The target is cell division protein ZapA from Betaproteobacteria.

Target sequence: MKNLDITIMGRDFRIACPEQEEASLMMAVDLLDGRIESIKRDGKVVGADRIAIMAALNIAHEMLSMKMSGTDVGMTEFRQRLLHMQEVIDQAMLEQNRLF

Starting antibody Fv, numbered sequentially along each chain: VH: QVQLQQSDAELVKPGASVKISCKASGYEFTSRKLHWAKQKPEQGLEWIGYIDPKKGTTKYNEKFKGKATLTADKSSSTAYMQLNSLTSEDSAVYFCKRGLLYHWGQGTTLTVSS VL: DIQMTQSPASLSVSVGETVTITCRASENIRNLLAWYQQKQGKSPQLLVYAASRLADGVPSRFSGSGSGTQYSLKINSLQSEDFGSYYCQHLLNTPLTFGGGTRLEIK

Predicted complex (target, then binder):
Amino acid sequence: MKNLDITIMGRDFRIACPEQEEASLMMAVDLLDGRIESIKRDGKVVGADRIAIMAALNIAHEMLSMKMSGTDVGMTEFRQRLLHMQEVIDQAMLEQNRLF
Amino acid sequence: QVQLQQSDAELVKPGASVKISCKASGYEFTSRKLHWAKQKPEQGLEWIGYIDPKKGTTKYNEKFKGKATLTADKSSSTAYMQLNSLTSEDSAVYFCKRGLLYHWGQGTTLTVSS
Amino acid sequence: DIQMTQSPASLSVSVGETVTITCRASENIRNLLAWYQQKQGKSPQLLVYAASRLADGVPSRFSGSGSGTQYSLKINSLQSEDFGSYYCQHLLNTPLTFGGGTRLEIK
């Protein structure tokens, strides 16, 4: 087990991982960076928490899309549910920002 | 947005040294390793090494030990690669890169000419 | 050190054809492999990570596959914008070596 110190969105994390998993974990960190940067660039999502949730949803969606590529019906329904969840989160976060 | 801005092209004489810079912006400079790669004309890419700007630690490809020295300046968010004892074999484009996947600098062309 | 053997070194094909580029690692790299595209005079750009996953914004005509020591990049229905050079790189451990590259020329 090795302790890795990583910084994501300005927050420091110490993560224990097996030494053989370090390379894949650091690749995952880079992937997450790219998604966060893409979401920030779009400008549709504001706030660190919302950006992080949207990045996680996008990654989960892509992972499940690869697994479910052989079933178009299941894929369509899943995508619709993910899009709905994104919209609900966006609306809730937008309403929170308006309290100000 | 993440940017890696490298220093301008260099024309130098054999035997000299050169220091190539890579100025980072749009992210926390110490949060990721900075890697360096060499590309000779009409040839492939070679990984040179990285620097961890938070710890100041480095890792080198054995081929470049003694040739390249990697440093970082936290106050200016700039990584540096010094190349020593230059020969024509060092003529190449040199890239800096943040992390493993996405962000590359624009490249710095080094020409070593007698 | 892990050697990356990439083939072919160059390839000349027509628009609409399918292209396959291969990389062989001298030891198991556990799918920790990236593919890059480089246009002349530009920096490399990520196409594929973790051997088979497309980077954001990469067209679906690109696909990566393989495991262990054998990996491939496939381009279906080649477009004129796909010409350039392609490189694999393993990301298992240092040194993070690149394959020798493949120059893709469009007829």

All structures here are computer models, and every effect on binding is predicted from them rather than measured.

## Candidate 1

Problem: With H: and L: marking the binder's heavy and light chains, and target residues unprefixed, do the swaps L:L32I, L:Y49F and L:A50P affect binding at all?

Solution: Yes, they are predicted to weaken it, so the starting design remains the reference, the best so far. There, L:L32 rests against A23, S24 and M27, L:Y49 meets L31, and L:A50 grazes M27. The candidate cannot be placed reliably, but proline may distort this largely nonpolar patch.

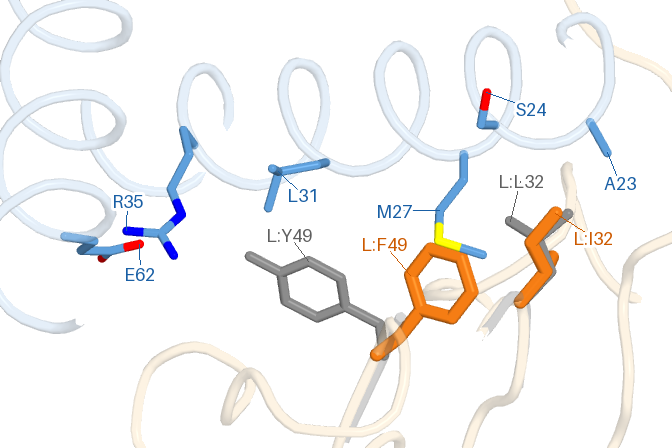
L:Y49F and L:L32I overlaid on the reference pose near A23, S24, M27 and L31, with old side chains gray, new ones orange and target residues blue. The close-ups each come from a single predicted structure, whose polar contacts are dashed; some don't hold up in repeat predictions, and the text doesn't count them.

## Candidate 2

Problem: Should I prioritize H:G99P, L:R30N, L:R53N and L:L92S when choosing binders to make?

Solution: No, predicted binding falls sharply. In the reference, L:R30 forms a salt bridge with E21 and hydrogen-bonds to the Q20 backbone, while L:R53 leans on M66. The new pose is uncertain, but losing the charge facing E21 could contribute.

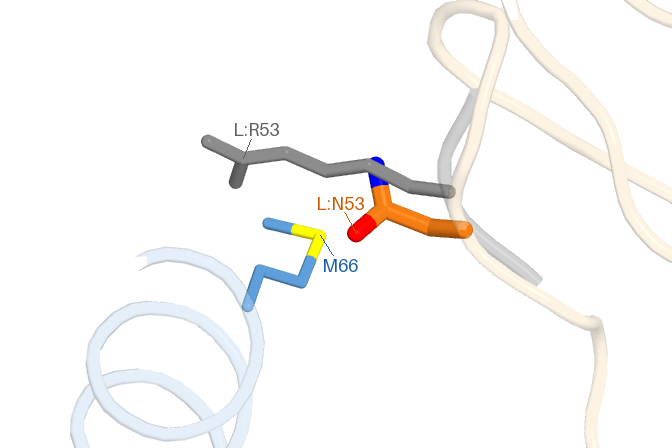
L:R53N beside target M66.

## Candidate 3

Problem: What's the likely effect of H:E28D, H:R98K, H:L101M and L:L92F?

Solution: Likely no real change in predicted binding, so the reference stays. H:K98 retains arginine's positive charge and its salt bridges to D33 and E37. H:M101 meets M27 and D30 as leucine does, and the other swaps only skim the target.

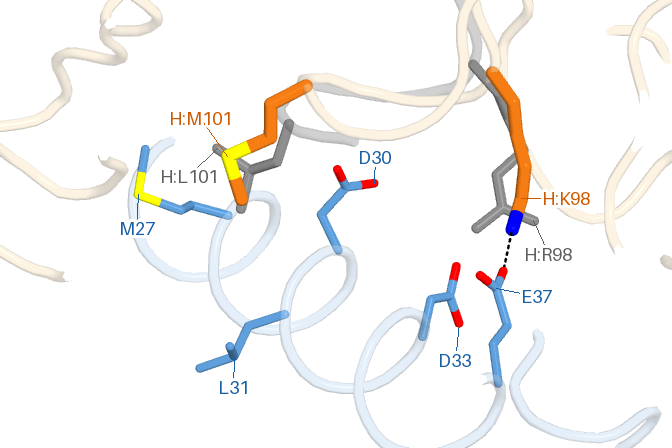
H:L101M and H:R98K with M27, D30, D33 and E37.

## Candidate 4

Problem: Do H:G99F, H:L101I and L:R53N do anything to binding?

Solution: Yes, they strengthen it in the model, and this becomes the reference. Where glycine only brushes D30, H:F99 lies against M26 and M27, flexible nonpolar partners that suit an aromatic ring. H:I101 trades M27 for L31 and D33, and L:N53 nearly leaves M66. Elsewhere, H:R98 exchanges E37 for D30, and H:H103 loses its hydrogen bond to E37. The ring plausibly helps, though its effect is not isolated.

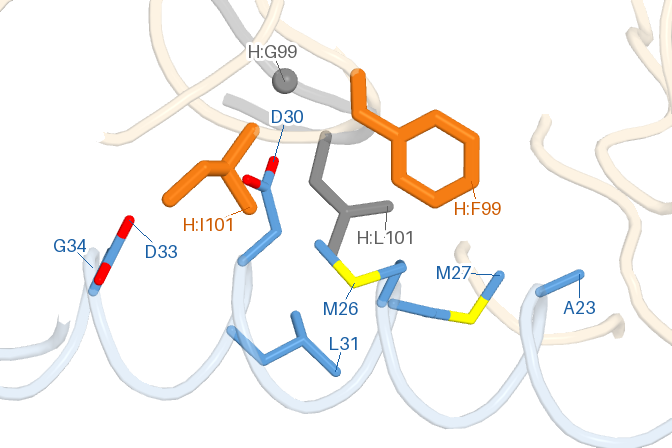
H:L101I and H:G99F with M26, M27, D30, L31 and D33.

## Candidate 5

Problem: Do H:L100M, L:R30K and L:N93S deserve priority?

Solution: No, computed binding falls. H:M100 loses leucine's contact with L31 and its backbone hydrogen bond to D30. L:K30, though still positive, gives up the E21 salt bridge and the Q20 hydrogen bond, perhaps for lack of arginine's reach. Position L:93 makes no lasting contact either way.

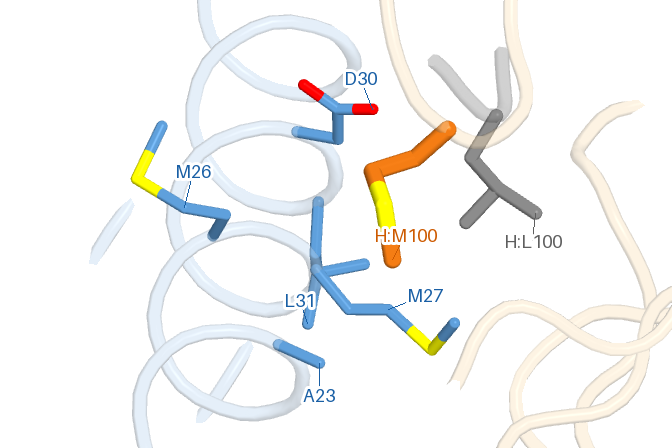
H:L100M near M27, D30 and L31.

## Candidate 6

Problem: What should I expect from H:G26E, H:S31I and H:Y102D?

Solution: A large predicted loss in binding. The reference's H:Y102 touches G34 and hydrogen-bonds to the D33 backbone, while H:G26 sits near E37. No dependable pose emerges, but the new carboxylates would face an acidic helix and may be repelled.

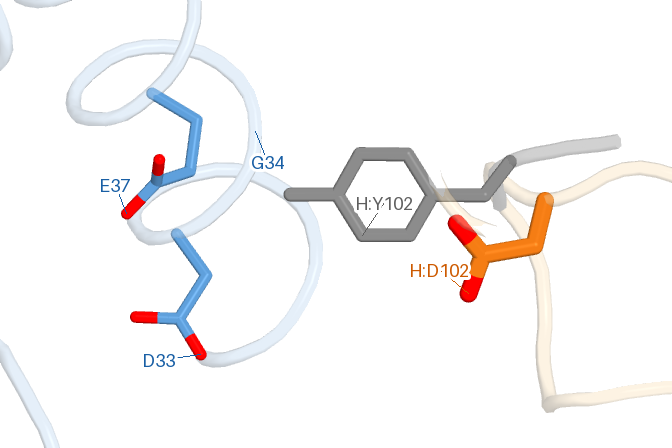
H:Y102D near D33, G34 and E37.

## Candidate 7

Problem: Do H:F99V, L:R30V, L:L32R and L:L92W change binding at all?

Solution: Yes, modelled binding weakens greatly, and the pose is unresolved. Valine cannot replace the salt bridge from L:R30 to E21, and would probably cover less of M26 and M27 than H:F99. L:R32 also brings a charge to leucine's place against A23 and M27.

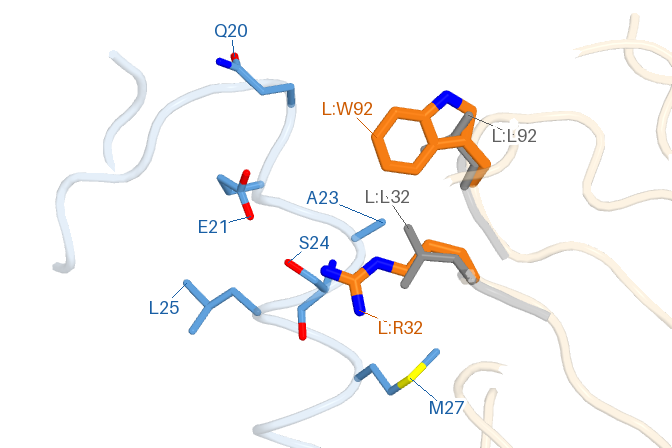
L:L32R and L:L92W overlaid on the reference pose near A23, S24 and M27.

## Candidate 8

Problem: Should I prioritize H:R32I, H:L100A and H:Y102N?

Solution: No, expected binding drops steeply. H:R32 pairs with D33, touches V29 and hydrogen-bonds to the T7 backbone, linking helix and strand. Isoleucine's side chain cannot make those polar bonds, and alanine offers M27 and L31 less surface. Without a trustworthy pose, both explanations are inferences.

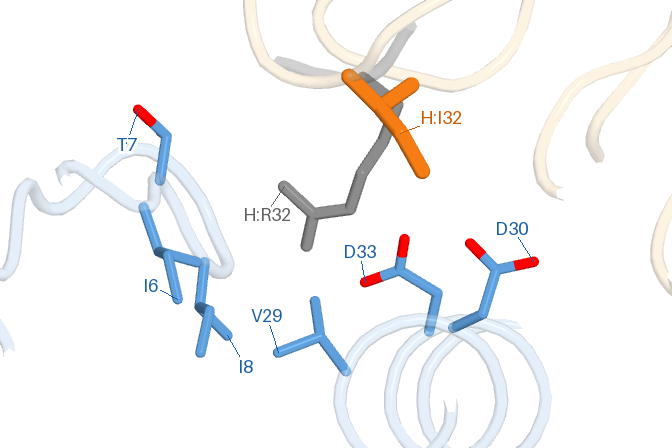
H:R32I overlaid on the reference pose near T7, V29 and D33.

## Candidate 9

Problem: What's the likely effect of H:R32S, H:Y102F and L:L32I?

Solution: Likely a loss in binding, the model says. The short H:S32 loses arginine's hold on T7, V29 and D33. The pose shifts, and H:R98 leaves D30 and D33 for E37. H:F102 lacks tyrosine's hydrogen bond but lies along the helix from D30 to E37, while L:I32 keeps leucine's partners. The missing arginine is a reasonable suspect.

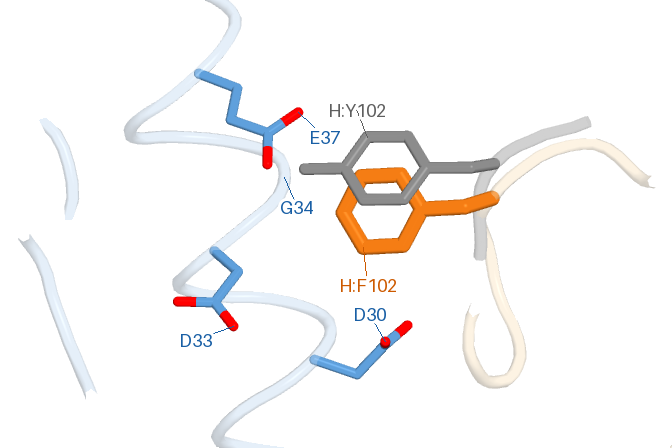
H:Y102F with D30, D33, G34 and E37.

## Candidate 10

Problem: Do H:F99Y, L:N53K and L:L91N make any difference to binding?

Solution: Yes, they are predicted to weaken it severely. Both H:F99 and L:L91 press against M27 in the reference. Adding a hydroxyl and an amide there may spoil a nonpolar fit, although the candidate's placement is too uncertain to confirm this.

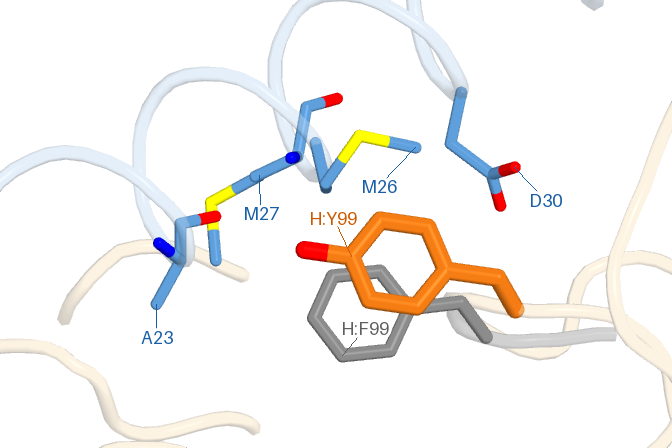
H:F99Y overlaid on the reference pose near M26 and M27.

## Candidate 11

Problem: Are H:L100F, H:I101L and L:Y49S worth prioritizing?

Solution: No, modelled binding declines. The pose shifts, with the bulkier H:F100 meeting M26 instead of M27, D30 and L31. H:L101 keeps D30 but loses L31 and D33, and the small L:S49 hardly reaches L31, tyrosine's partner. Uncovering that hydrophobic target residue may explain the loss.

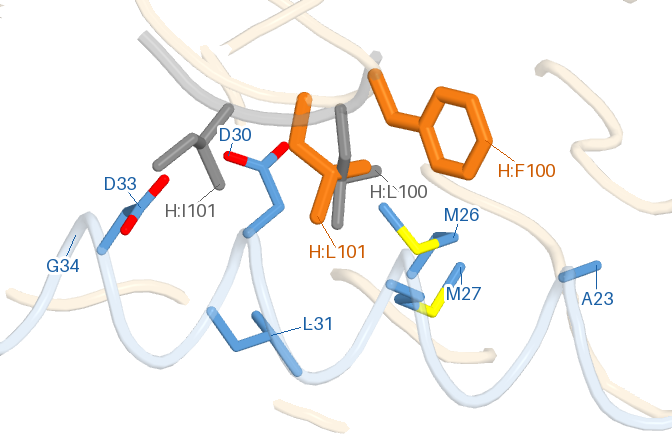
H:I101L and H:L100F with M26, M27, D30 and L31.

## Candidate 12

Problem: What is likely to follow from H:R32I, H:L100I, L:L32I and L:L91Y?

Solution: A large loss in computed binding, with no settled pose. The side chain that bonds to T7 and D33 is again removed at H:32. The other swaps all reshape leucines around M27, which could disturb the fit further.

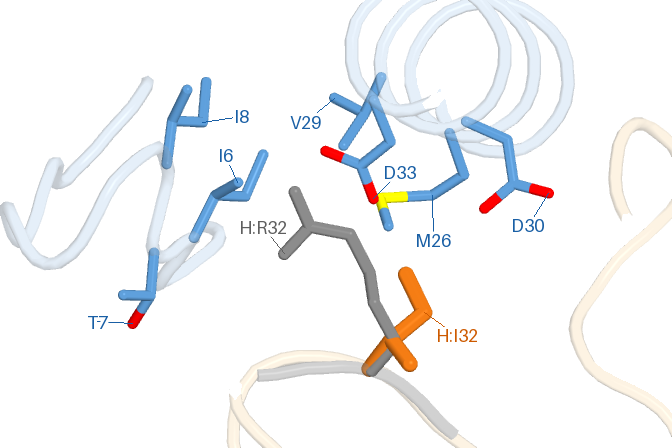
H:R32I overlaid on the reference pose beside T7, V29 and D33.

## Candidate 13

Problem: Do H:R98Q, H:L100F, L:R30Q and L:L92I affect binding?

Solution: Yes, predicted binding is far weaker. In the reference, H:R98 pairs with D30 and D33, and L:R30 with E21. The new arrangement is unclear, but neutral glutamine cannot form these salt bridges, a plausible cost on this acidic surface.

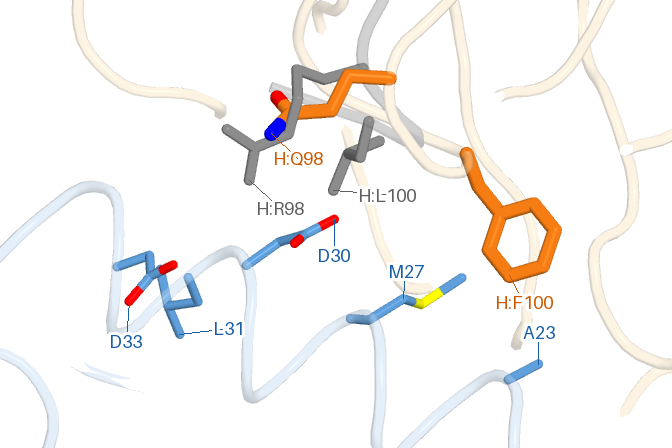
H:L100F and H:R98Q near M27, D30, L31 and D33.

## Candidate 14

Problem: Should I prioritize H:E28D, H:I101L, H:Y102F and L:N93S?

Solution: Yes, predicted binding rises, and all four swaps enter the reference. H:F102 gives up G34 and the hydrogen bond to the D33 backbone to settle against D30 and L31. H:L101 releases D33 but keeps D30 and L31, H:R98 regains E37, and H:D28 and L:S93 stay peripheral. Nonpolar cover for L31 may help, but H:Y102F and H:I101L each appear in a losing candidate, so context seems to matter.

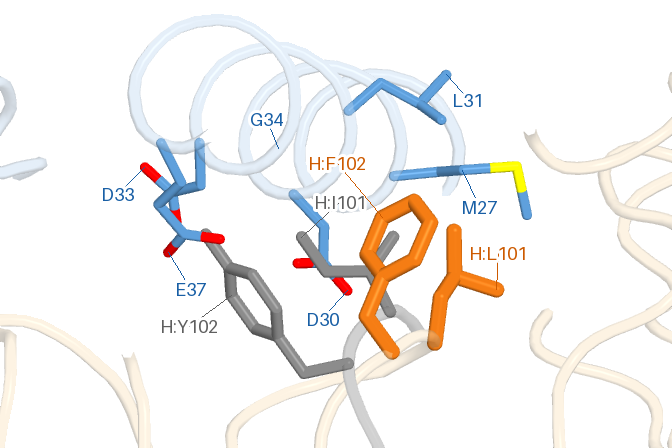
H:I101L and H:Y102F with D30, L31, D33 and G34.

## Candidate 15

Problem: What's the likely effect of H:S31G, H:R98Y and H:F99L?

Solution: Binding is expected to fall a long way, and the model finds no convincing pose. Tyrosine lacks the charge that H:R98 offers D33 and E37. Leucine may also fill the space by M26, V29 and D30 less well than H:F99.

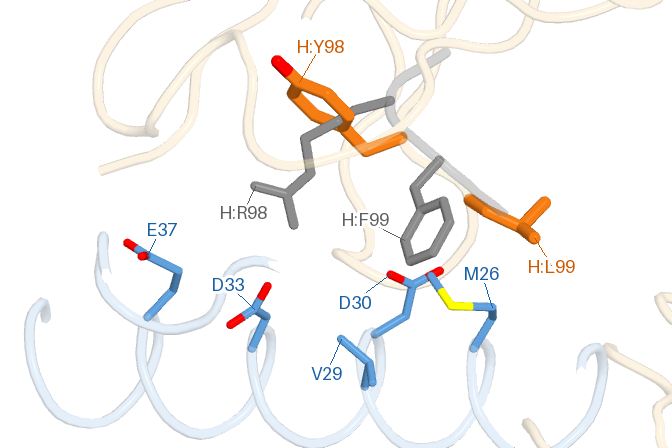
H:F99L and H:R98Y near M26, V29, D30, D33 and E37.

## Candidate 16

Problem: Do H:H103F, L:L32E and L:Y49N do anything to binding?

Solution: Yes, they greatly weaken it in the prediction. Phenylalanine cannot keep the hydrogen bond that H:H103 makes to E37 in the current reference. Glutamate puts a charge beside M27, and asparagine removes the ring against L31. With the pose in doubt, any of these could be responsible.

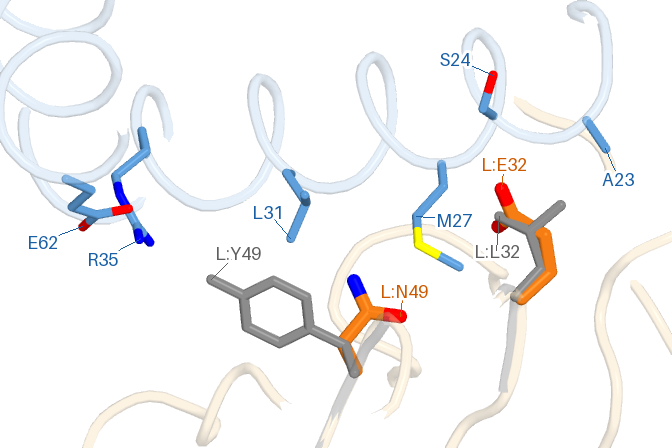
L:L32E and L:Y49N overlaid on the reference pose near A23, S24, M27 and L31.

## Candidate 17

Problem: Should H:S31M, H:K55R and L:A50V get priority?

Solution: No, computed binding falls sharply. H:M31 still meets T7, H:R55 still only grazes D5, and L:V50 contacts M27 more fully than alanine. L:R30 gains a salt bridge to E21, while L:L32 loses S24. These modest changes do not explain so large a drop.

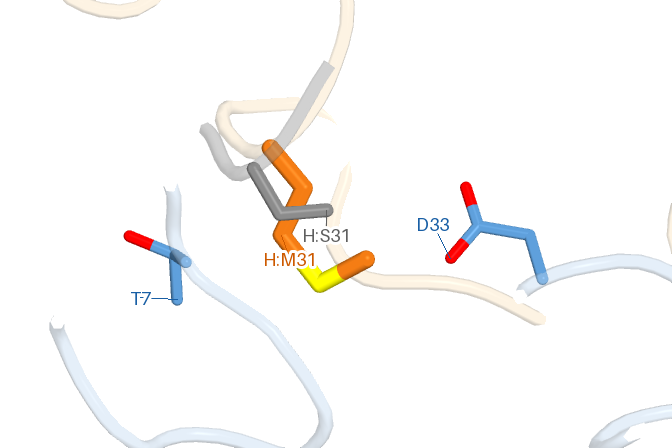
H:S31M near T7 and D33.

## Candidate 18

Problem: What should I expect from H:R98K, L:L32M and L:L92I?

Solution: A predicted gain in binding, making this the reference. H:K98 keeps the bridges to D33 and E37, L:M32 keeps A23, S24 and M27, and L:I92 still just brushes A23. L:R30 gains the E21 salt bridge, while H:L100 loses M27. Flexible methionine may fit more comfortably, but the contacts single out no cause.

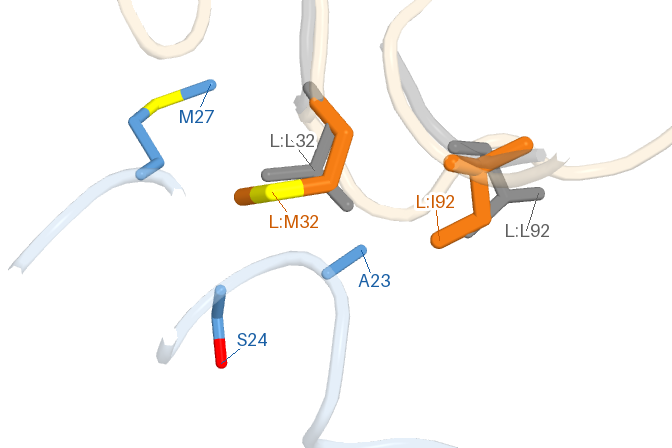
L:L32M and L:L92I with A23, S24 and M27.

## What the predictions favor

Candidate 18 is the best overall, with far better predicted binding than the start and a moderately confident modelled interface. It carries H:E28D, H:R98K, H:G99F, H:Y102F, L:L32M, L:R53N, L:L92I and L:N93S.

Final sequence: VH: QVQLQQSDAELVKPGASVKISCKASGYDFTSRKLHWAKQKPEQGLEWIGYIDPKKGTTKYNEKFKGKATLTADKSSSTAYMQLNSLTSEDSAVYFCKKFLLFHWGQGTTLTVSS VL: DIQMTQSPASLSVSVGETVTITCRASENIRNMLAWYQQKQGKSPQLLVYAASNLADGVPSRFSGSGSGTQYSLKINSLQSEDFGSYYCQHLISTPLTFGGGTRLEIK

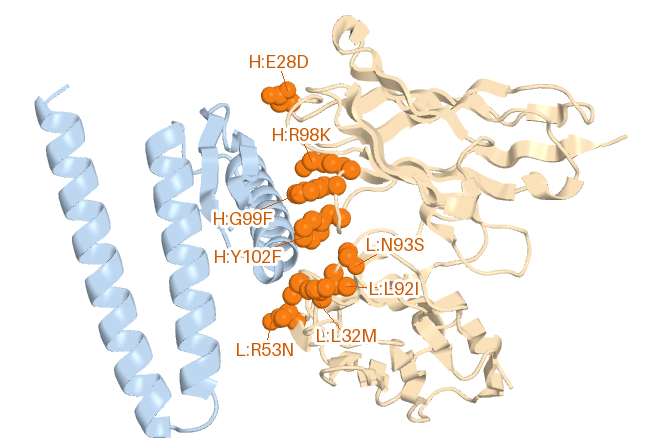
The whole final complex, with the target pale blue, the binder pale orange and side chains that differ from the start as orange spheres.

The predictions favor a hydrophobic center against the target helix. In the third heavy-chain loop, H:F99, H:L100, H:L101 and H:F102 together cover M26, V29, D30 and L31, with backbone hydrogen bonds to D30. L:M32 and L:L91 cover M27, and L:Y49 adds a ring against L31.

Around that center, they favor positive side chains facing the target's acids: arginine at H:32 for D33 and the T7 backbone, lysine or arginine at H:98 for D33 and E37, and arginine at L:30 for E21. H:K54 and H:K55 pair with D12 and D5 on the strands, and H:H103 hydrogen-bonds to E37.

Because swaps are always tested in groups, each preference is tentative. Still, the predictions argue against removing the charges at H:32, H:98 and L:30, adding acids near D33 and E37, or putting charged or small polar side chains against M27 and L31.